PglD N-terminal domain: a nanobody interface, trial by trial

The nanobody covers a patch of the target where helix, strand and loops meet. The helical part carries acidic and basic side chains beside a small nonpolar stretch, a strand adds an arginine, and the loops bring glycine, proline, more charge and a phenylalanine. The target is the PglD N-terminal domain-containing protein from unclassified Sphingopyxis. Every structure and outcome here is computed: no design was made or tested, and whether any of them binds is unknown. Residues are numbered sequentially along each chain.

Target sequence: MRHIIFGNGGHGREVADMLRRRLAASETICFATDGGGGAMFDLPVLDSAELGPDDTIYIAVGSGSAREEIERRLVTMGCRIGSMIASTALVSPFATLGEGALVSDFTMINAAAVVGRQFQCNMYAYVAHDCRIGDFVTFAPAACCNGGVEIGDHAYIGSGALIRQNIRIGRGATVGMGAVVVSDVPDFATVVGNPAGPMRPSCSHG

Starting nanobody: DVQLVESGGGLVQPGGSLRLSCAASESIANSYYWAWYRQGPGEQRELVAVISRSGIADYADSVKGRFTISRDNAKNMVYLLMSNLRPEDTAVYYCNRVQRDPWGQGTQVTVSS

Modelled complex:
């Protein structure tokens, strides 16, 4: 069985490092990209067209919608979907975590949290108690999600963002880097700043 | 422990149609993907169709345009509509949550002239 990191950029390199610390030395790790070619860390970079039923895939792509498209294609090819939980991550035994998770170093997923498919939790980020996180959600580094927060599918939580307890972040929403979110965020909205609010439109009527 | 029951297979002439059904003992809404696989004599099980929770479907090249996967969360059923069947479609067909134990017994589809 091969362990395949889809994407050989910066996130892919981090996933390779964390995955190597978890896997037995006898287990095979490769990268894959569309088209393939070359090597990364002396590991092969395979063409994604070569993947199949004996491959377990870790999708190191930050966009939730891109991860979903890639996952669906690879599942159709018969690939298996794996989760990478770094050795330094603390995941409560009372939390639920969907398939395809990438949970990086020094993260926490706390008690009674329910987290969907293909969650990415980058270094130093956390999910507090009783949160409900949708599918294909991305936490950039140091994102802080406080207790009882709901986050819809495909939402992106920017680096160092702070989300107040018991609010709702809509599906497809984007929370900007360093934003301090103190009220609900509508579906597909982008919020920035402290306190976080809608990005100003640049439209003109005159 | 999920139990899966496939049905709707049978003997059909080339060009014919069949509708396969999959009943699950738990809610199919709990799984993000549902898929149909097939296994011919002496062959490995291969994926033929997959459908996401949101209803987006993908197909193996060999069946595109002829097969349609669907899921009905209210009836707790997964379906495979097969049309324009060919002898090479002869196989045991299985539904699954994408390579997760357990598997059902499957339903035999035989396409012969």
């Amino acid at each position: 069985m091969r362990h395949i990191i889809f994407g050989n950029g910066g996130h892919g390199r981090e996933v390779a490092d964390m995955l190597r610390r978890r896997l037995a030395a006898s287990e095979t790790i490769c990268f894959a990209t569309d088209g393939g070619g070359g090597a990364m860390f002396d590991l092969p970079v395979l063409d994604s067209a070569e993947l199949g039923p004996d491959d377990t895939i870790y999708i190191a792509v930050g966009s939730g919608s891109a991860r979903e498209e890639i996952e669906r294609r690879l599942v159709t090819m018969g690939c298996r979907i794996g989760s990478m939980i770094a050795s330094t991550a603390l995941v409560s035994p009372f939390a639920t975590l969907g398939e395809g998770a990438l949970v990086s170093d020094f993260t926490m997923i706390n008690a009674a949290a329910v987290v969907g498919r293909q969650f990415q939790c980058n270094m130093y980020a956390y999910v507090a108690h009783d949160c409900r996180i949708g599918d294909f959600v991305t936490f950039a580094p140091a994102a802080c999600c406080n207790g009882g927060v709901e986050i819809g599918d495909h939402a992106y939580i920017g680096s160092g963002a702070l989300i107040r307890q018991n609010i709702r972040i809509g599906r497809g929403a984007t929370v900007g880097m360093g934003a301090v979110v103190v009220s609900d965020v509508p579906d597909f909205a982008t919020v920035v700043g402290n306190p976080a609010g809608p990005m100003r439109p640049s439209c003109s009527h005159g | 422990d999920v139990q899966l029951v496939e049905s709707g297979g049978g003997l059909v002439q080339p060009g014919g149609s069949l509708r396969l059904s999959c009943a699950a003992s738990e809610s199919i809404a709990n799984s993000y993907y549902w898929a149909w696989y097939r296994q011919g004599p002496g062959e490995q099980r291969e994926l033929v169709a997959v459908i996401s929770r949101s209803g987006i479907a993908d197909y193996a090249d060999s069946v595109k345009g002829r097969f349609t996967i669907s899921r009905d969360n209210a009836k707790n059923m997964v379906y495979l509509l097969m049309s324009n069947l060919r002898p090479e479609d002869t196989a045991v067909y299985y539904c699954n949550r994408v390579q997760r134990d357990p598997w059902g017994q499957g339903t035999q589809v035989t396409v012969s002239s």

In the starting model, binder Y32 and Y33 (CDR1) hydrogen-bond to target E68 and E71, and both pack on R117. In CDR2, R53 forms a salt bridge with D135, and D58 forms one with R72. V50 and framework L47 rest on T76, I56 on R72. In CDR3, V98 sits against V75 and Q99 hydrogen-bonds to R80 and the backbone of G78. This design is the first baseline, and each trial changes the current one.

Trial 1 combines S54D in CDR2 with Q99W and R100I in CDR3. S54 only grazes target E68, Q99 hydrogen-bonds to R80 and the G78 backbone, and R100 lightly touches E99. Compared with the baseline, the set is predicted to reduce affinity for the target, so the baseline stays. The model doesn't settle where the new side chains sit. Losing a positive charge near E99 may contribute, but the three replacements share the result.

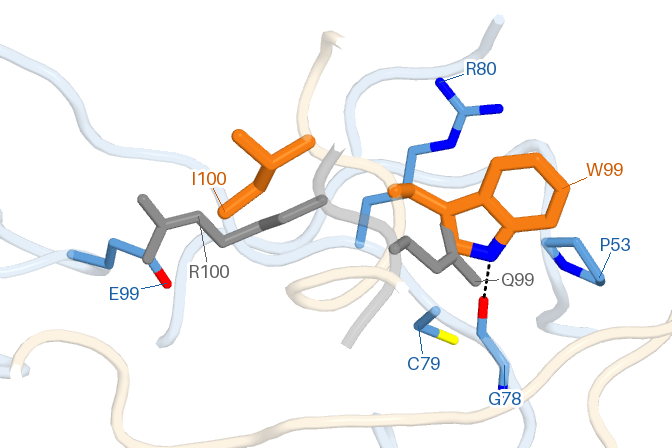
Q99W and R100I near target residues P53, G78, C79, R80 and E99, with the old side chains in gray, the new ones in orange and the target in blue. The close-ups each come from a single predicted structure, whose polar contacts are dashed; only those that persist from model to model count as bonds in the text.

Trial 2 combines Y32I, Y33N and I56E. Y32 hydrogen-bonds to target E68 and packs on R117, D135 and F136; Y33 hydrogen-bonds to E71 and packs on E71 and R117; I56 packs on R72. Toward the target, this variant is predicted to be the weaker binder, and the baseline is kept. None of the new side chains has a reliable modelled position. The loss of two aromatic rings from CDR1 is a likely factor, though I56E can't be separated from it.

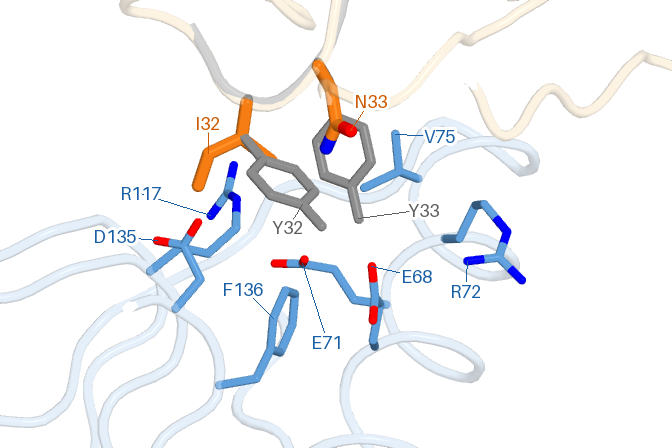
Y32I and Y33N laid onto the earlier design's pose, near target residues E68, E71, R72, V75, R117, D135 and F136.

Trial 3 combines Y32V, I56E and D58A. Y32 and I56 have the contacts just described, while D58 packs on target R72 and T76 and forms a salt bridge with R72. The predicted binding call is a loss, and the baseline is unchanged. The new contacts can't be read from the model. Valine has neither the ring nor the hydroxyl of Y32, which may matter here, but the trial doesn't isolate that change.

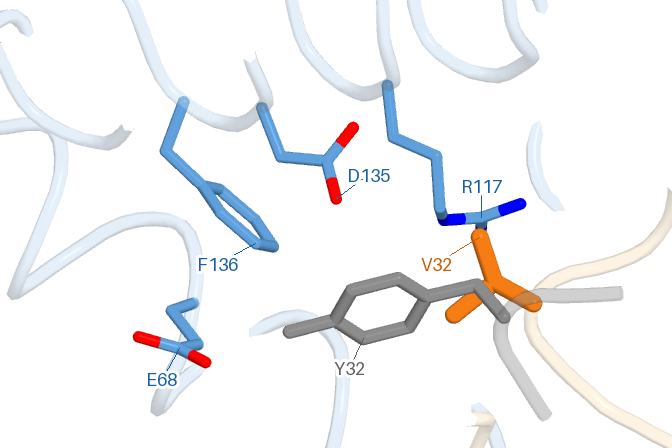
Y32V near target residues E68, R117, D135 and F136.

Trial 4 makes Q99W alone, replacing the side chain that hydrogen-bonds to target R80 and the G78 backbone. It is predicted to be neutral for binding the target, and the baseline isn't replaced. W99 makes only slight contact with G78 in this model. The contacts don't explain why losing both hydrogen bonds costs so little.

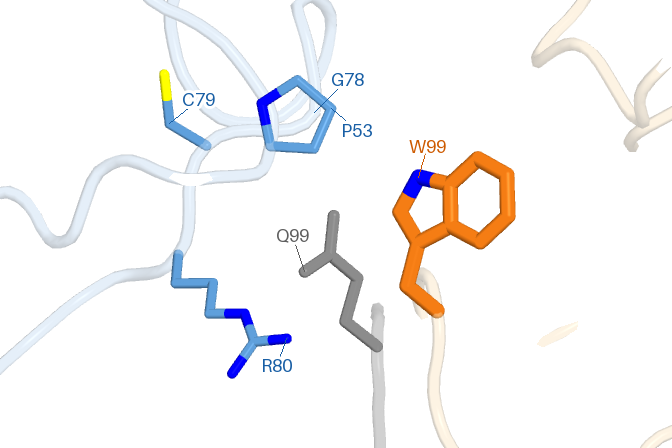
Q99W near target residues P53, G78, C79 and R80.

Trial 5 makes Q99W again, now with R53K and D58S. R53 holds a salt bridge with target D135, and D58 packs on R72 and T76 and pairs with the charge of R72. The call is better, as a prediction, and this design becomes the baseline. K53 keeps the salt bridge with D135, S58 keeps only the T76 packing, and W99 now packs on R80 and hydrogen-bonds to the G78 backbone. The broad tryptophan ring may cover R80 well, but Q99W alone was neutral, so the gain belongs to the combination.

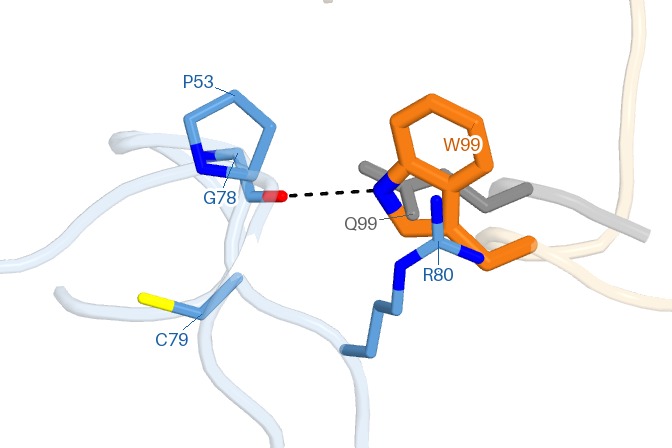
Q99W, as made in trial 5, near target residues P53, G78, C79 and R80.

Trial 6 combines Y33L, K53I and W99H. In the new baseline, Y33 also hydrogen-bonds to the backbone of target R72, besides its E71 and R117 contacts; K53 pairs with D135, and W99 engages G78 and R80. Introducing the set is predicted to lower affinity for the target by a large margin, so the baseline holds. The replacements have no dependable placement. K53I removes the positive charge facing D135, a plausible part of a shared loss.

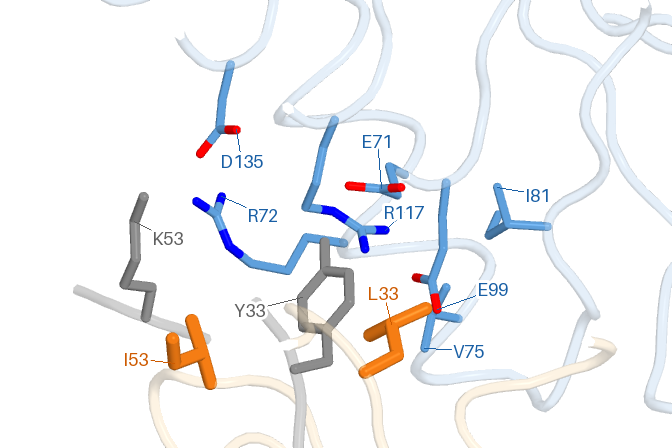
Y33L and K53I near target residues E71, R72, V75, I81, E99, R117 and D135.

Trial 7 combines Y33A, V50I and S58G. Y33 has the contacts given above, V50 packs on target V75 and T76, and S58 packs on T76. Compared with the baseline, the set is predicted to reduce affinity strongly, and it isn't carried forward. The model leaves the new contacts undefined. Alanine is far smaller than tyrosine and probably leaves a gap, but the other two replacements may contribute.

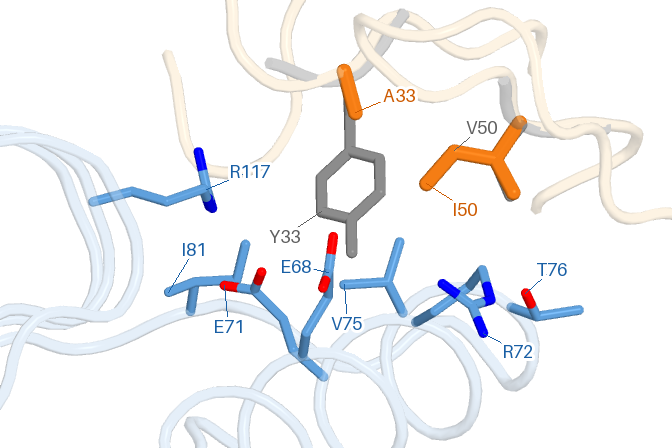
Y33A and V50I laid onto the earlier design's pose, near target residues E68, E71, R72, V75, T76, I81 and R117.

Trial 8 makes R100I alone. In this baseline, R100 packs on target E99 and forms a salt bridge with it. Toward the target, the variant is predicted to be much the weaker binder, and the baseline remains. I100 isn't placed with any certainty, but isoleucine has no charge to pair with E99, which likely accounts for much of the loss.

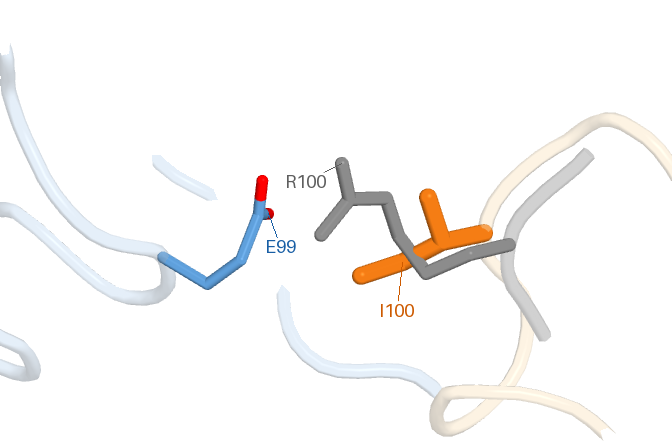
R100I near target residue E99.

Trial 9 makes Y33R alone, at the position that contacts target E71, R72 and R117. The predicted binding call is a heavy loss, and the baseline stands. Where R33 would sit is unclear. It has no aromatic ring, and it brings positive charge close to two target arginines, either of which could hurt.

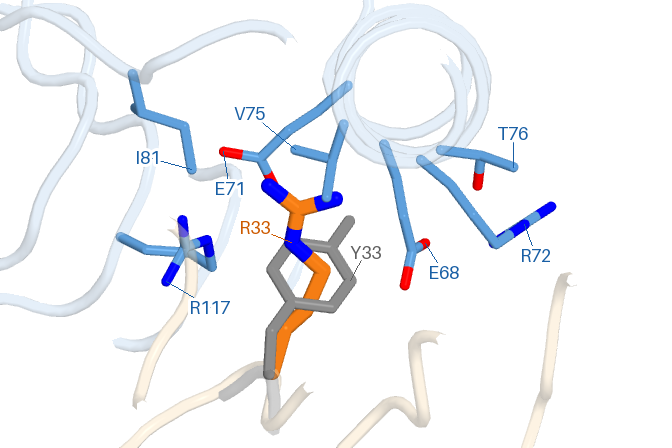
Y33R laid onto the earlier design's pose, near target residues E68, E71, R72, V75, T76, I81 and R117.

Trial 10 makes W99H alone, replacing the ring that packs on target R80 and hydrogen-bonds to the G78 backbone. It is predicted to be a clear loser for binding the target, far below the baseline, which stays. The model gives H99 no trustworthy position. Histidine is smaller than tryptophan and probably covers less of R80.

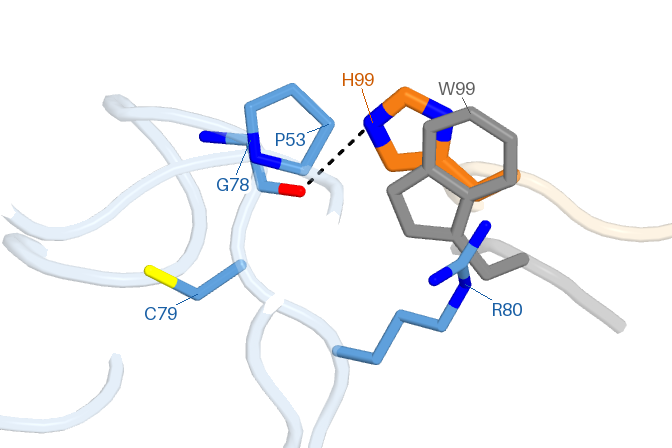
W99H near target residues P53, G78, C79 and R80.

Trial 11 makes V50T alone, where V50 packs on target V75 and T76. The predicted call is far worse, and the baseline is retained. T50's contacts are unresolved. Threonine is close to valine in size but more polar, so it may suit the nonpolar V75 less well.

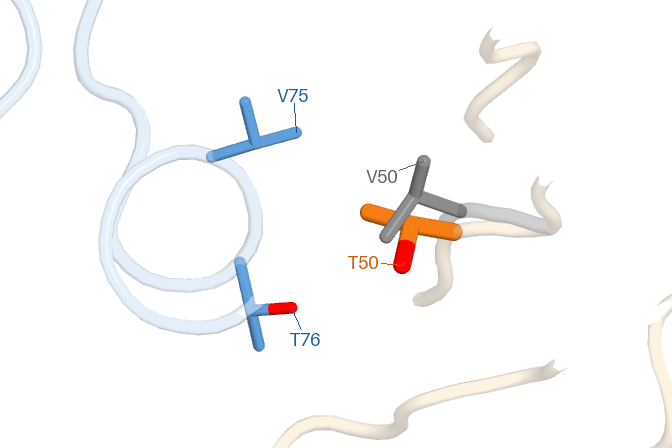
V50T near target residues V75 and T76.

Trial 12 makes S54D alone. S54 has no lasting contact with the target in this baseline. The replacement is predicted to raise affinity for the target, and the design with D54 becomes the baseline. The one contact noted for D54 is its negative charge close to that of E68, which should be unfavorable, so the contacts don't explain the gain.

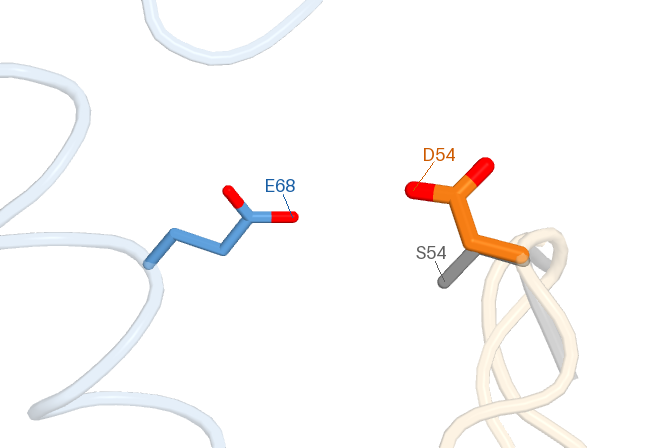
S54D near target residue E68.

Trial 13 makes S52A alone, again in CDR2 and again at a serine without a steady target contact. Compared with the baseline, it is predicted to enhance affinity for the target, and it is carried forward as the baseline. A52 itself only brushes R72. Elsewhere, Y32 gains a hydrogen bond to R72 and Y33 packs on it, while V50 loses T76 and I56 loses R72. The gain may come from the tyrosines' closer hold on R72.

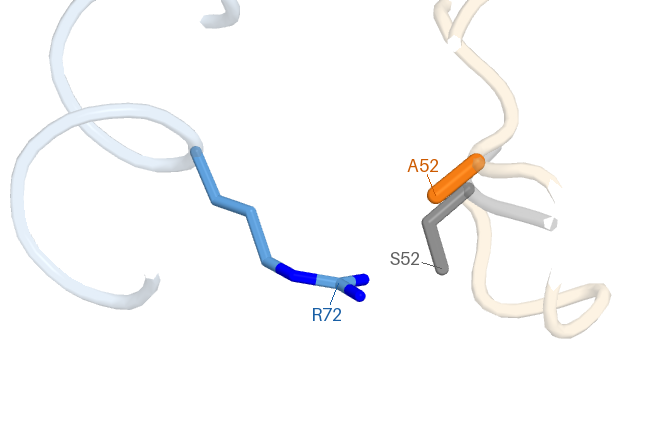
S52A near target residue R72.

Trial 14 makes K53L alone, replacing the lysine paired with target D135. The variant is predicted to be by far the weaker binder, and the baseline stays. L53 finds no steady contact. Y32 loses D135 and F136 but packs on R72; Y33 trades R117 for I81; S58 gains a hydrogen bond to T76. Leucine can't pair with the charge of D135, the likeliest cause.

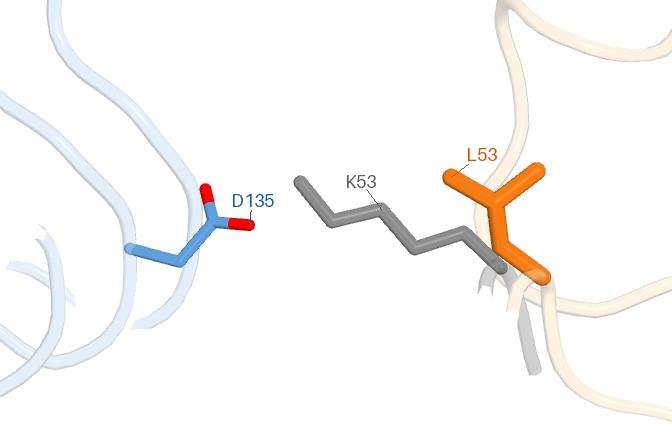
K53L near target residue D135.

Trial 15 combines Y32V, S58D and V98M. Y32 hydrogen-bonds to target E68 and R72 and packs on R117, D135 and F136; S58 packs on T76, and V98 on V75. The predicted binding call is a severe loss, and the baseline doesn't change. The new side chains can't be positioned reliably. Valine can't replace the tyrosine's hydrogen bonds, though the other two replacements share the result.

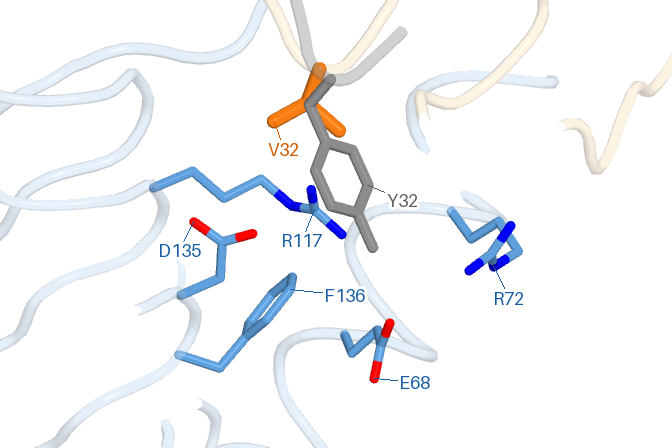
Y32V near target residues E68, R72, R117, D135 and F136.

The best design overall is therefore the one from trial 13, carrying S52A, R53K, S54D, D58S and Q99W. It is predicted to bind far better than the start.

Final nanobody: DVQLVESGGGLVQPGGSLRLSCAASESIANSYYWAWYRQGPGEQRELVAVIAKDGIASYADSVKGRFTISRDNAKNMVYLLMSNLRPEDTAVYYCNRVWRDPWGQGTQVTVSS

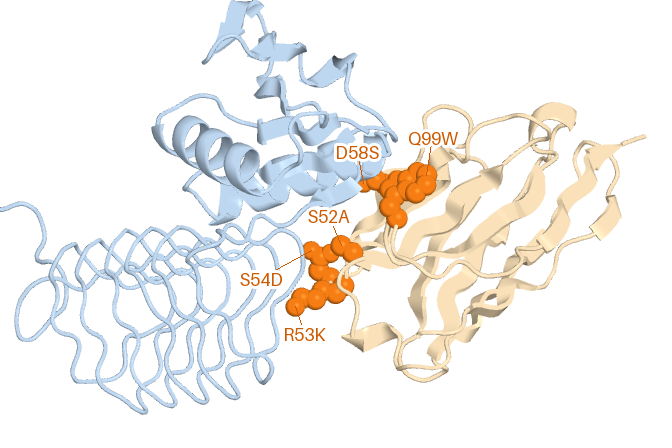
The whole final complex, target in pale blue and binder in pale orange, with the side chains that differ from the start as orange spheres.

For this target, the predictions favor a positive charge at binder position 53 facing D135: lysine and arginine both make the salt bridge, and K53L alone is a large loss. They also favor R100 opposite E99, since R100I alone fares just as badly. Position 33 calls for tyrosine, which reaches E71, R72 and R117. Arginine fails there alone, and asparagine, leucine and alanine appear only in losing sets. Tyrosine also looks best at 32, against E68, R72, R117, D135 and F136, but isoleucine and valine were tried there only in company.

Position 50 wants a small nonpolar side chain against V75. Valine serves, threonine alone does not, and isoleucine is untested by itself. At 99, tryptophan suits R80 and G78 in the improved design, where histidine is much worse, although glutamine matched tryptophan in the start. Alanine at 52 and aspartate at 54 each help alone. The final model pairs D54 with R72, which may offset its closeness to E68.

Serine at 58 arrived with a winning set, so its own share is unknown. The things to avoid are uncharged side chains at 53 and 100, loss of the tyrosine at 33 and, with less certainty, loss of the one at 32. I56E and V98M appear only in losing sets, which is reason for caution rather than a verdict.